# A nanobody against a bacterial MoaD/ThiS family protein

The target is a bacterial MoaD/ThiS family protein: MESKHMVRLELYGMARHLVGAGDMRVPVAPDATVGALLREAARLAPALVGVVLEADGTPIAPNYVLLDGRGTAALDDPVSDGDRPCLFVLASGG

The starting nanobody, numbered sequentially along its chain: EVQLVESGGGVVQPGGSLRLSCAASGSIDSIDIMAWYRQAPGKQRELVALITREGSTHSADSVKGRFTISRVNAKDTVYLQMNSLRPEDTALYYCYMFGRRDGPYREYWGQGTLVTVSS

Structure prediction before any mutation:
Amino acid sequence: MESKHMVRLELYGMARHLVGAGDMRVPVAPDATVGALLREAARLAPALVGVVLEADGTPIAPNYVLLDGRGTAALDDPVSDGDRPCLFVLASGG
Amino acid sequence: EVQLVESGGGVVQPGGSLRLSCAASGSIDSIDIMAWYRQAPGKQRELVALITREGSTHSADSVKGRFTISRVNAKDTVYLQMNSLRPEDTALYYCYMFGRRDGPYREYWGQGTLVTVSS
Repeated sequence: MESKHMVRLELYGMARHLVGAGDMRVPVAPDATVGALLREAARLAPALVGVVLEADGTPIAPNYVLLDGRGTAALDDPVSDGDRPCLFVLASGG
Repeated sequence: EVQLVESGGGVVQPGGSLRLSCAASGSIDSIDIMAWYRQAPGKQRELVALITREGSTHSADSVKGRFTISRVNAKDTVYLQMNSLRPEDTALYYCYMFGRRDGPYREYWGQGTLVTVSS
């Protein structure tokens, strides 16, 4: 049985508002991609779907996932429990 | 404390050009996103263009082909080259940066620079 990693997905902008928290812990397989991470995040937080993410976890443009130290991530990029991914949502005015 | 310092706004005829610039004063650990937003009177603030740390860009359809965003890696500075300006480009243009300072990501906004395009 493969152990799961708990990835802390940081949430900013509308994503933080919709979830009501600054991050969420997302269980993923050890060899997960950013796409798999976001797909699981969409299942755990349905409020994101249709606003920030598509139902399959794809960010609705121009929302991005940022990997600390690596900039914007592609859906096929690997993610591990040592990463600090951030779901960046188009900033609204303050 | 970090401040974004904008310049380059002004009054220009239709078809003219302007170059906006914005630099961060102070320490930001890393800046992942730099962008320009604009707000015309009576309208909501809208994204004009953004540029990632890697140099990938996104622009609003209304400015595609006319505006070019760029950044300089050594100086925490972003530019907006605005060509073929139209009256509907009249707005207050805001510099925006999204980056980490002392751990968490933070949003930084400039105070805005006015661009007026009038015939």

All structures and shifts in binding described here are computed, and none has been checked by experiment.

## CDR3 and the target's strands

What happens when Y96R/F98V/Y105F alters three aromatics in the binder's CDR3?

Result: a predicted gain, and this mutant becomes the parent. Y96 lay against target F88 and A91, whereas R96 only grazes the surface. F98 reached target Y12, L66, C86 and F88; the smaller V98 keeps only F88. Residue 105 leaves target Y12 and covers L66, C86 and F88. Less crowding may let one ring settle on this hydrophobic patch, though no single change can be credited.

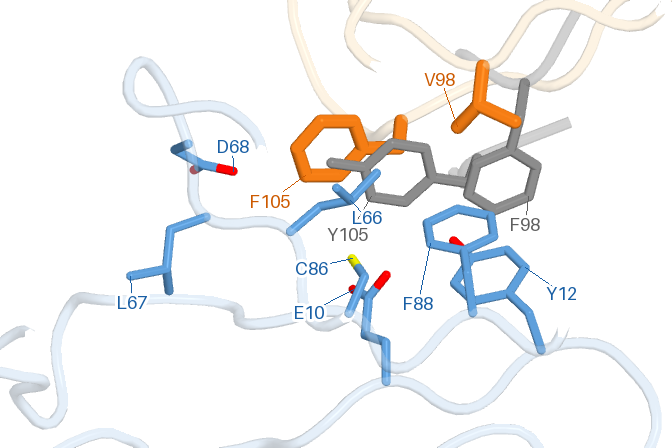
Y105F and F98V near target Y12, L66, C86 and F88, with old side chains gray, new ones orange and target residues blue. Dashes in these pictures mark polar contacts in a single prediction; the text follows the consensus of the predictions, so the two can differ.

## CDR1, CDR2 and the surface around target L66

How does the parent take D32H/H58L, in CDR1 and CDR2?

Result: the mutant scores far below it. Binder D32 rests on target L66 and G71, and binder H58 on target P62. The mutant cannot be placed reliably, so its new contacts are unknown.

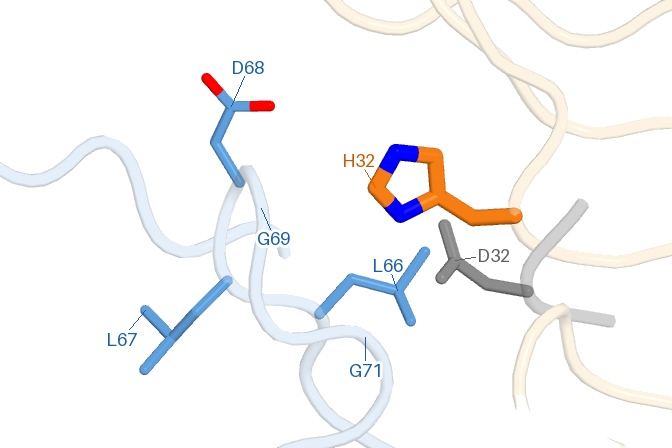
D32H beside target L66, G69 and G71.

Is D32F/I33V, a more hydrophobic CDR1, any different?

Result: a large predicted loss, with no dependable binding geometry. The parent's I33 spans target Y64, L66 and L90. Valine may fall short of them, or phenylalanine may crowd target G71.

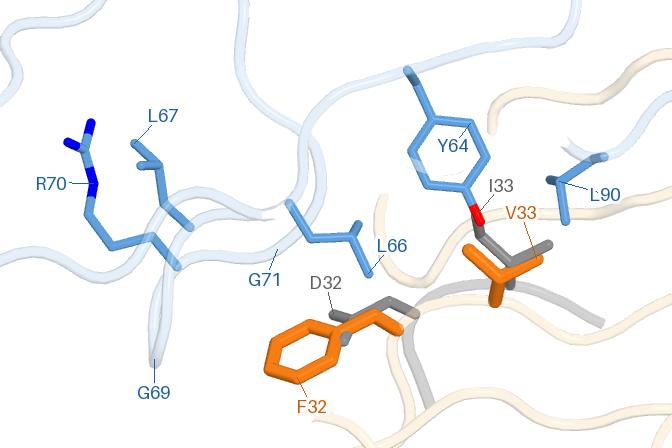
D32F and I33V near target Y64, L66, G71 and L90.

What about D32N/I33Y/L50V?

Result: it underperforms badly in silico and finds no clear pose. Binder I33 and L50 share target Y64 and L90, with L50 also reaching P62. Enlarging one while shrinking the other plausibly spoils a close hydrophobic fit.

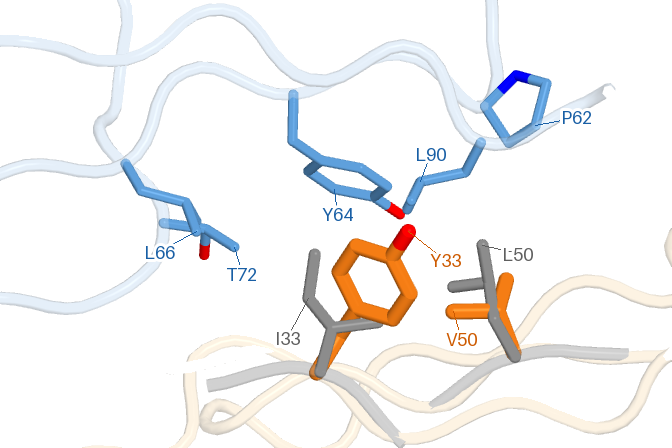
I33Y and L50V laid onto the parent's pose, near target P62, Y64, L66 and L90.

## CDR2, CDR3 and the loop at target D68 to T72

Where does E54G/V98L, in CDR2 and CDR3, land?

Result: it scores below the parent, its placement uncertain. Glycine cannot replace the side-chain hydrogen bond from binder E54 to target T72, and leucine may meet target F88 less neatly than valine does.

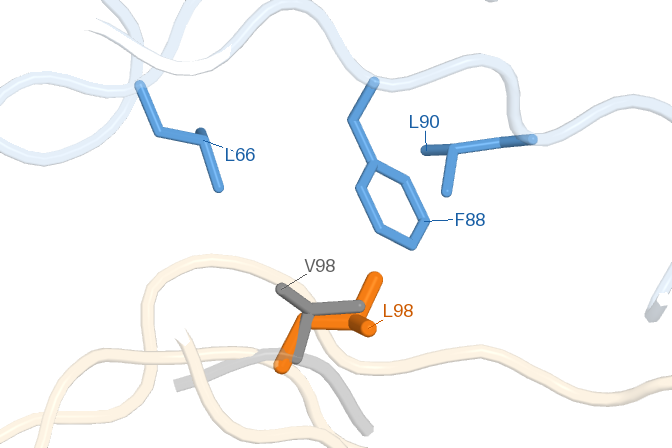
V98L beside target L66, F88 and L90.

What does R96Y/F105R do within CDR3?

Result: the predicted loss is large, and no reliable complex emerges. Tyrosine returns to a position where the parent makes little contact. The likelier problem is arginine, which puts a charge where binder F105 covers nonpolar target L66, C86 and F88.

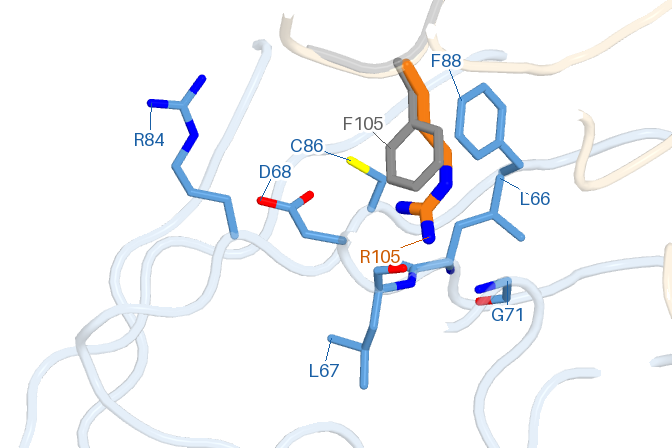
F105R laid onto the parent's pose, near target L66, C86 and F88.

How does D32E/R53Q, in CDR1 and CDR2, compare?

Result: it scores about level, so the parent stays. Binder E32 touches target L66 and G71 just as D32 does. Binder R53 only brushes target G69, R70 and G71, and Q53 holds no lasting contact, so little seems to be given up.

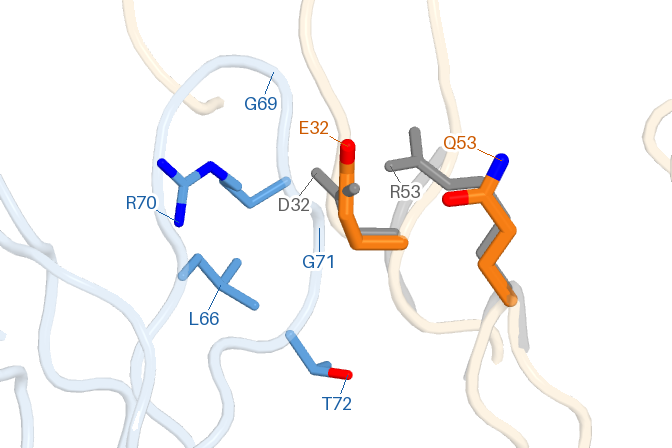
D32E and R53Q near target L66, G69, R70 and G71.

What follows from reversing two CDR3 charges with R100E/E107R?

Result: the mutant falls far below the parent in silico, without a settled pose. Binder R100 forms a salt bridge with target D68, which glutamate would be expected to repel. Binder E107 scarcely reaches target F88, but its change may contribute too.

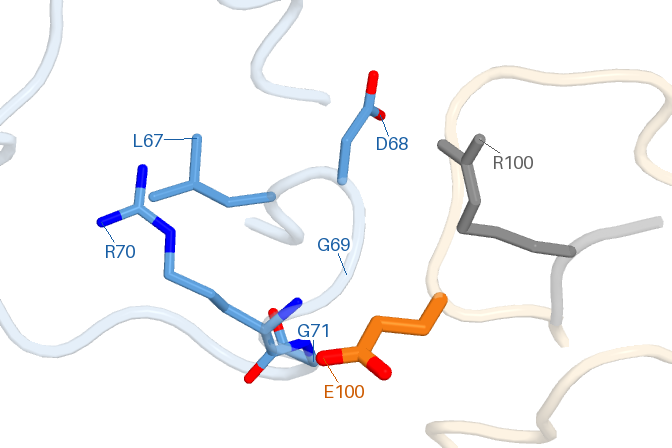
R100E laid onto the parent's pose, near target D68, G69 and R70.

And I33P/F105E, in CDR1 and CDR3?

Result: a large predicted loss, with the binding mode unresolved. Binder I33 and F105 both cover target L66. Proline could distort CDR1, while glutamate would bury a charge on a hydrophobic patch.

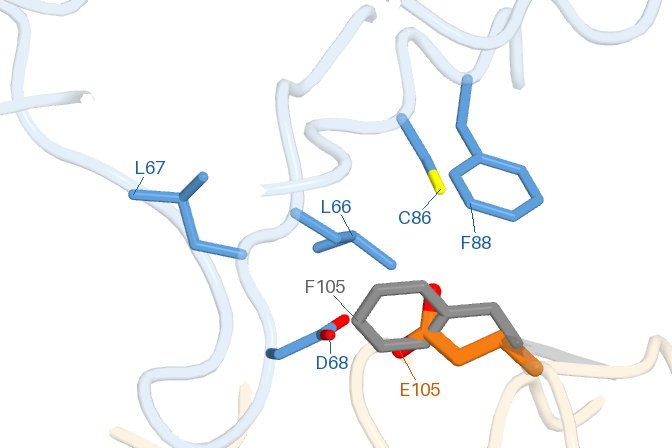
F105E laid onto the parent's pose, near target L66, C86 and F88.

What if D32T/R100L removes a charge from each of those loops?

Result: no appreciable predicted difference, and the parent is kept. Binder T32 retains target L66 and G71 and adds T72. Binder L100 still lies against target D68, without the salt bridge. That bridge therefore looks dispensable, unless threonine is compensating.

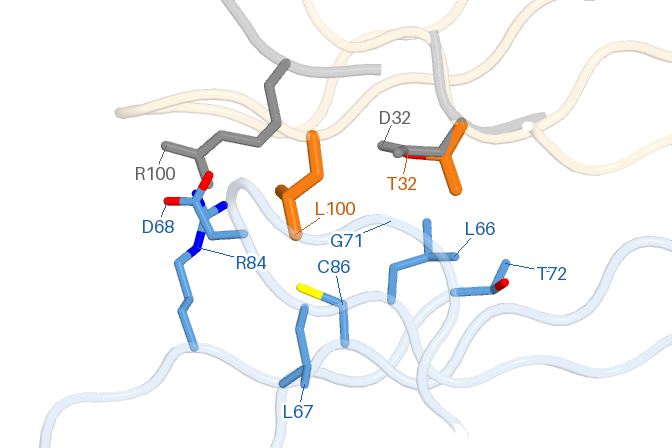
R100L and D32T near target L66, D68, G71 and T72.

How do three consecutive CDR2 changes, T52K/R53Y/E54Q, fare?

Result: the mutant scores far below the parent and cannot be positioned with confidence. Binder T52 sits against target Y64 and T72, where a long, charged lysine may not fit. The E54 hydrogen bond to target T72 and the light contact from R53 could also suffer.

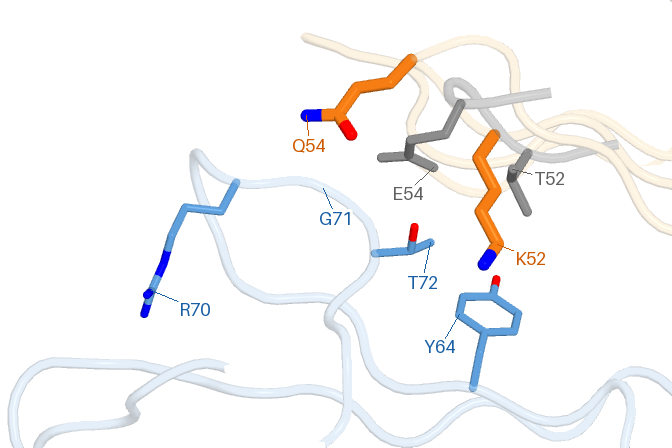
T52K and E54Q near target Y64, R70, G71 and T72.

## CDR3 beside target F88 and R84

What comes of pairing CDR3 and CDR2 changes in E54D/V98F?

Result: a predicted loss, with no trustworthy pose. The shorter aspartate may not reach target T72. Phenylalanine at binder position 98, as in the starting design, may compete with F105 for room at target F88.

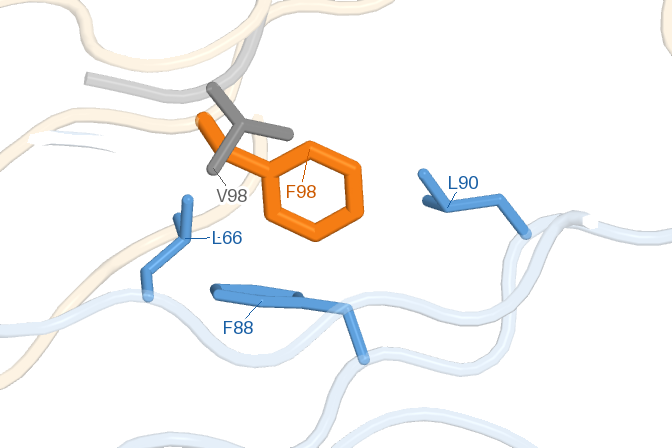
V98F beside target L66, F88 and L90.

How does H58I/F105W, which enlarges a CDR3 ring, perform?

Result: it underperforms the parent by a wide margin in silico, and its pose is doubtful. Tryptophan may be too bulky for target L66, C86 and F88. However, the H58 ring also leaves target P62, as it did in another heavy predicted loss.

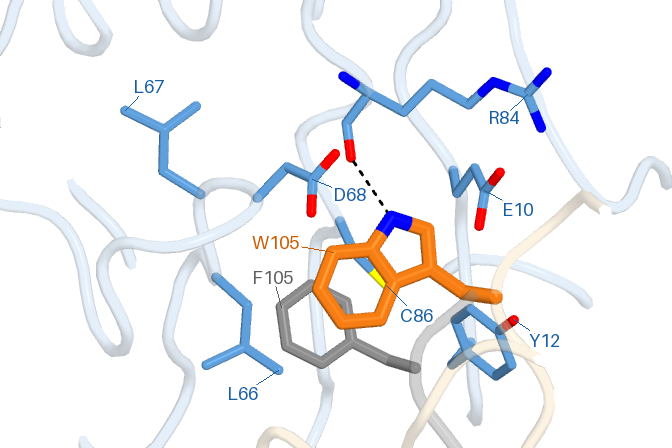
F105W near target Y12, L66, D68 and C86.

What does E54A/V98L give?

Result: it scores below the parent, again without a firm placement. Alanine cannot hydrogen-bond through its side chain to target T72. Since V98L and V98F appear only alongside changes to binder E54, the two positions' effects cannot be separated.

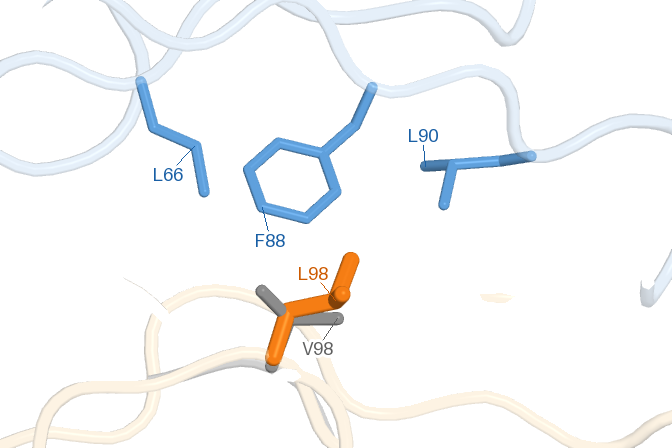
V98L near target L66, F88 and L90.

What does V98I/F105Y, adding a methyl and a hydroxyl, bring?

Result: the mutant outperforms the parent in silico and replaces it. Binder I98 stays on target F88 and keeps valine's β-branched shape. Binder Y105 preserves the contacts with target L66, C86 and F88 and adds hydrogen bonds to the backbone of target L67 and G69. Binder L47 also gains a backbone hydrogen bond with target A91. The starting tyrosine lacked these bonds to L67 and G69, so its value probably depends on its neighbours.

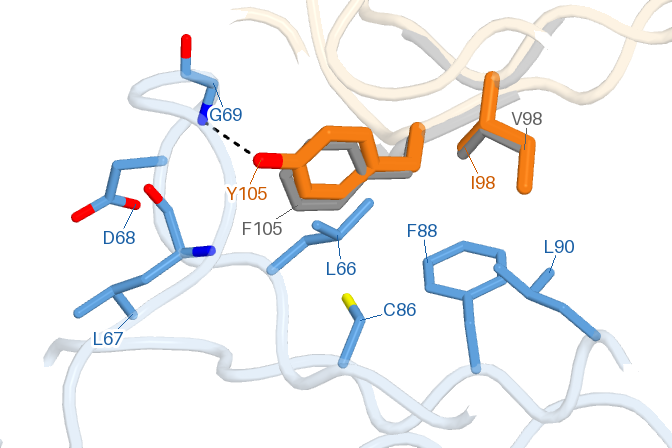
F105Y and V98I near target L66, L67, G69, C86 and F88.

What does R100Y/P104S do to this CDR3?

Result: a predicted gain, and the mutant becomes the parent. Binder Y100 lies on target D68 and G69, as R100 did. P104 had no steady contact, and S104 just skims target R84. These contacts do little to explain the gain, though losing proline may let the loop relax.

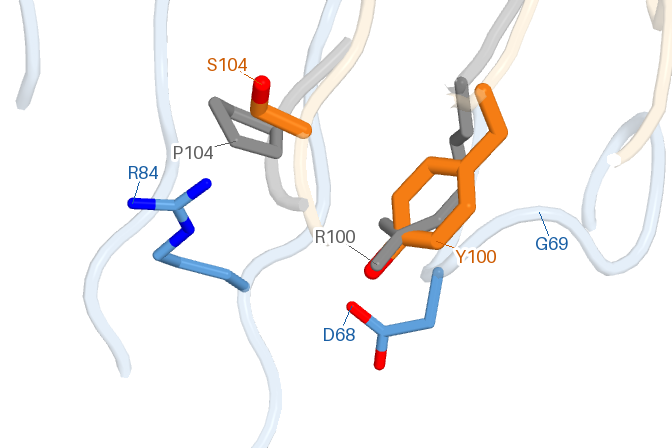
R100Y and P104S near target D68, G69 and R84.

## What the target wants from a binder

The best design carries Y96R/F98I/R100Y/P104S relative to the start and scores far above it, with a moderately confident predicted interface.

Its sequence: EVQLVESGGGVVQPGGSLRLSCAASGSIDSIDIMAWYRQAPGKQRELVALITREGSTHSADSVKGRFTISRVNAKDTVYLQMNSLRPEDTALYYCRMIGYRDGSYREYWGQGTLVTVSS

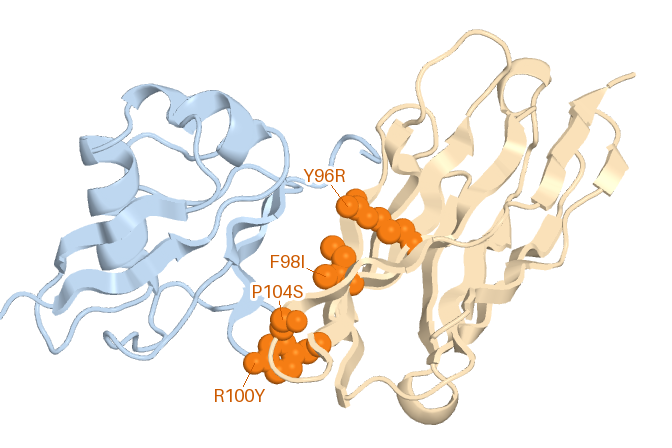
The whole final complex, with the target pale blue, the binder pale orange and side chains that differ from the start as orange spheres.

The predictions favor hydrophobic cover for the target's strands. Binder Y105 covers target L66, C86 and F88 while hydrogen-bonding to nearby backbone, and a β-branched residue at 98 meets F88. Binder I33 and L50 cover target Y64 and L90, and H58 rests on target P62.

Along the target's G69 to T72 loop, the models favor keeping binder T52 small and E54 available to hydrogen-bond with T72. Binder position 32 tolerates aspartate, glutamate or threonine, and position 100, facing target D68, accepts arginine, leucine or tyrosine.

The predictions argue against charge or extra bulk at binder position 105, an acid at 100, a ring at 32, and replacing I33, E54 or H58. Because every mutant combines changes, each of these preferences remains an inference.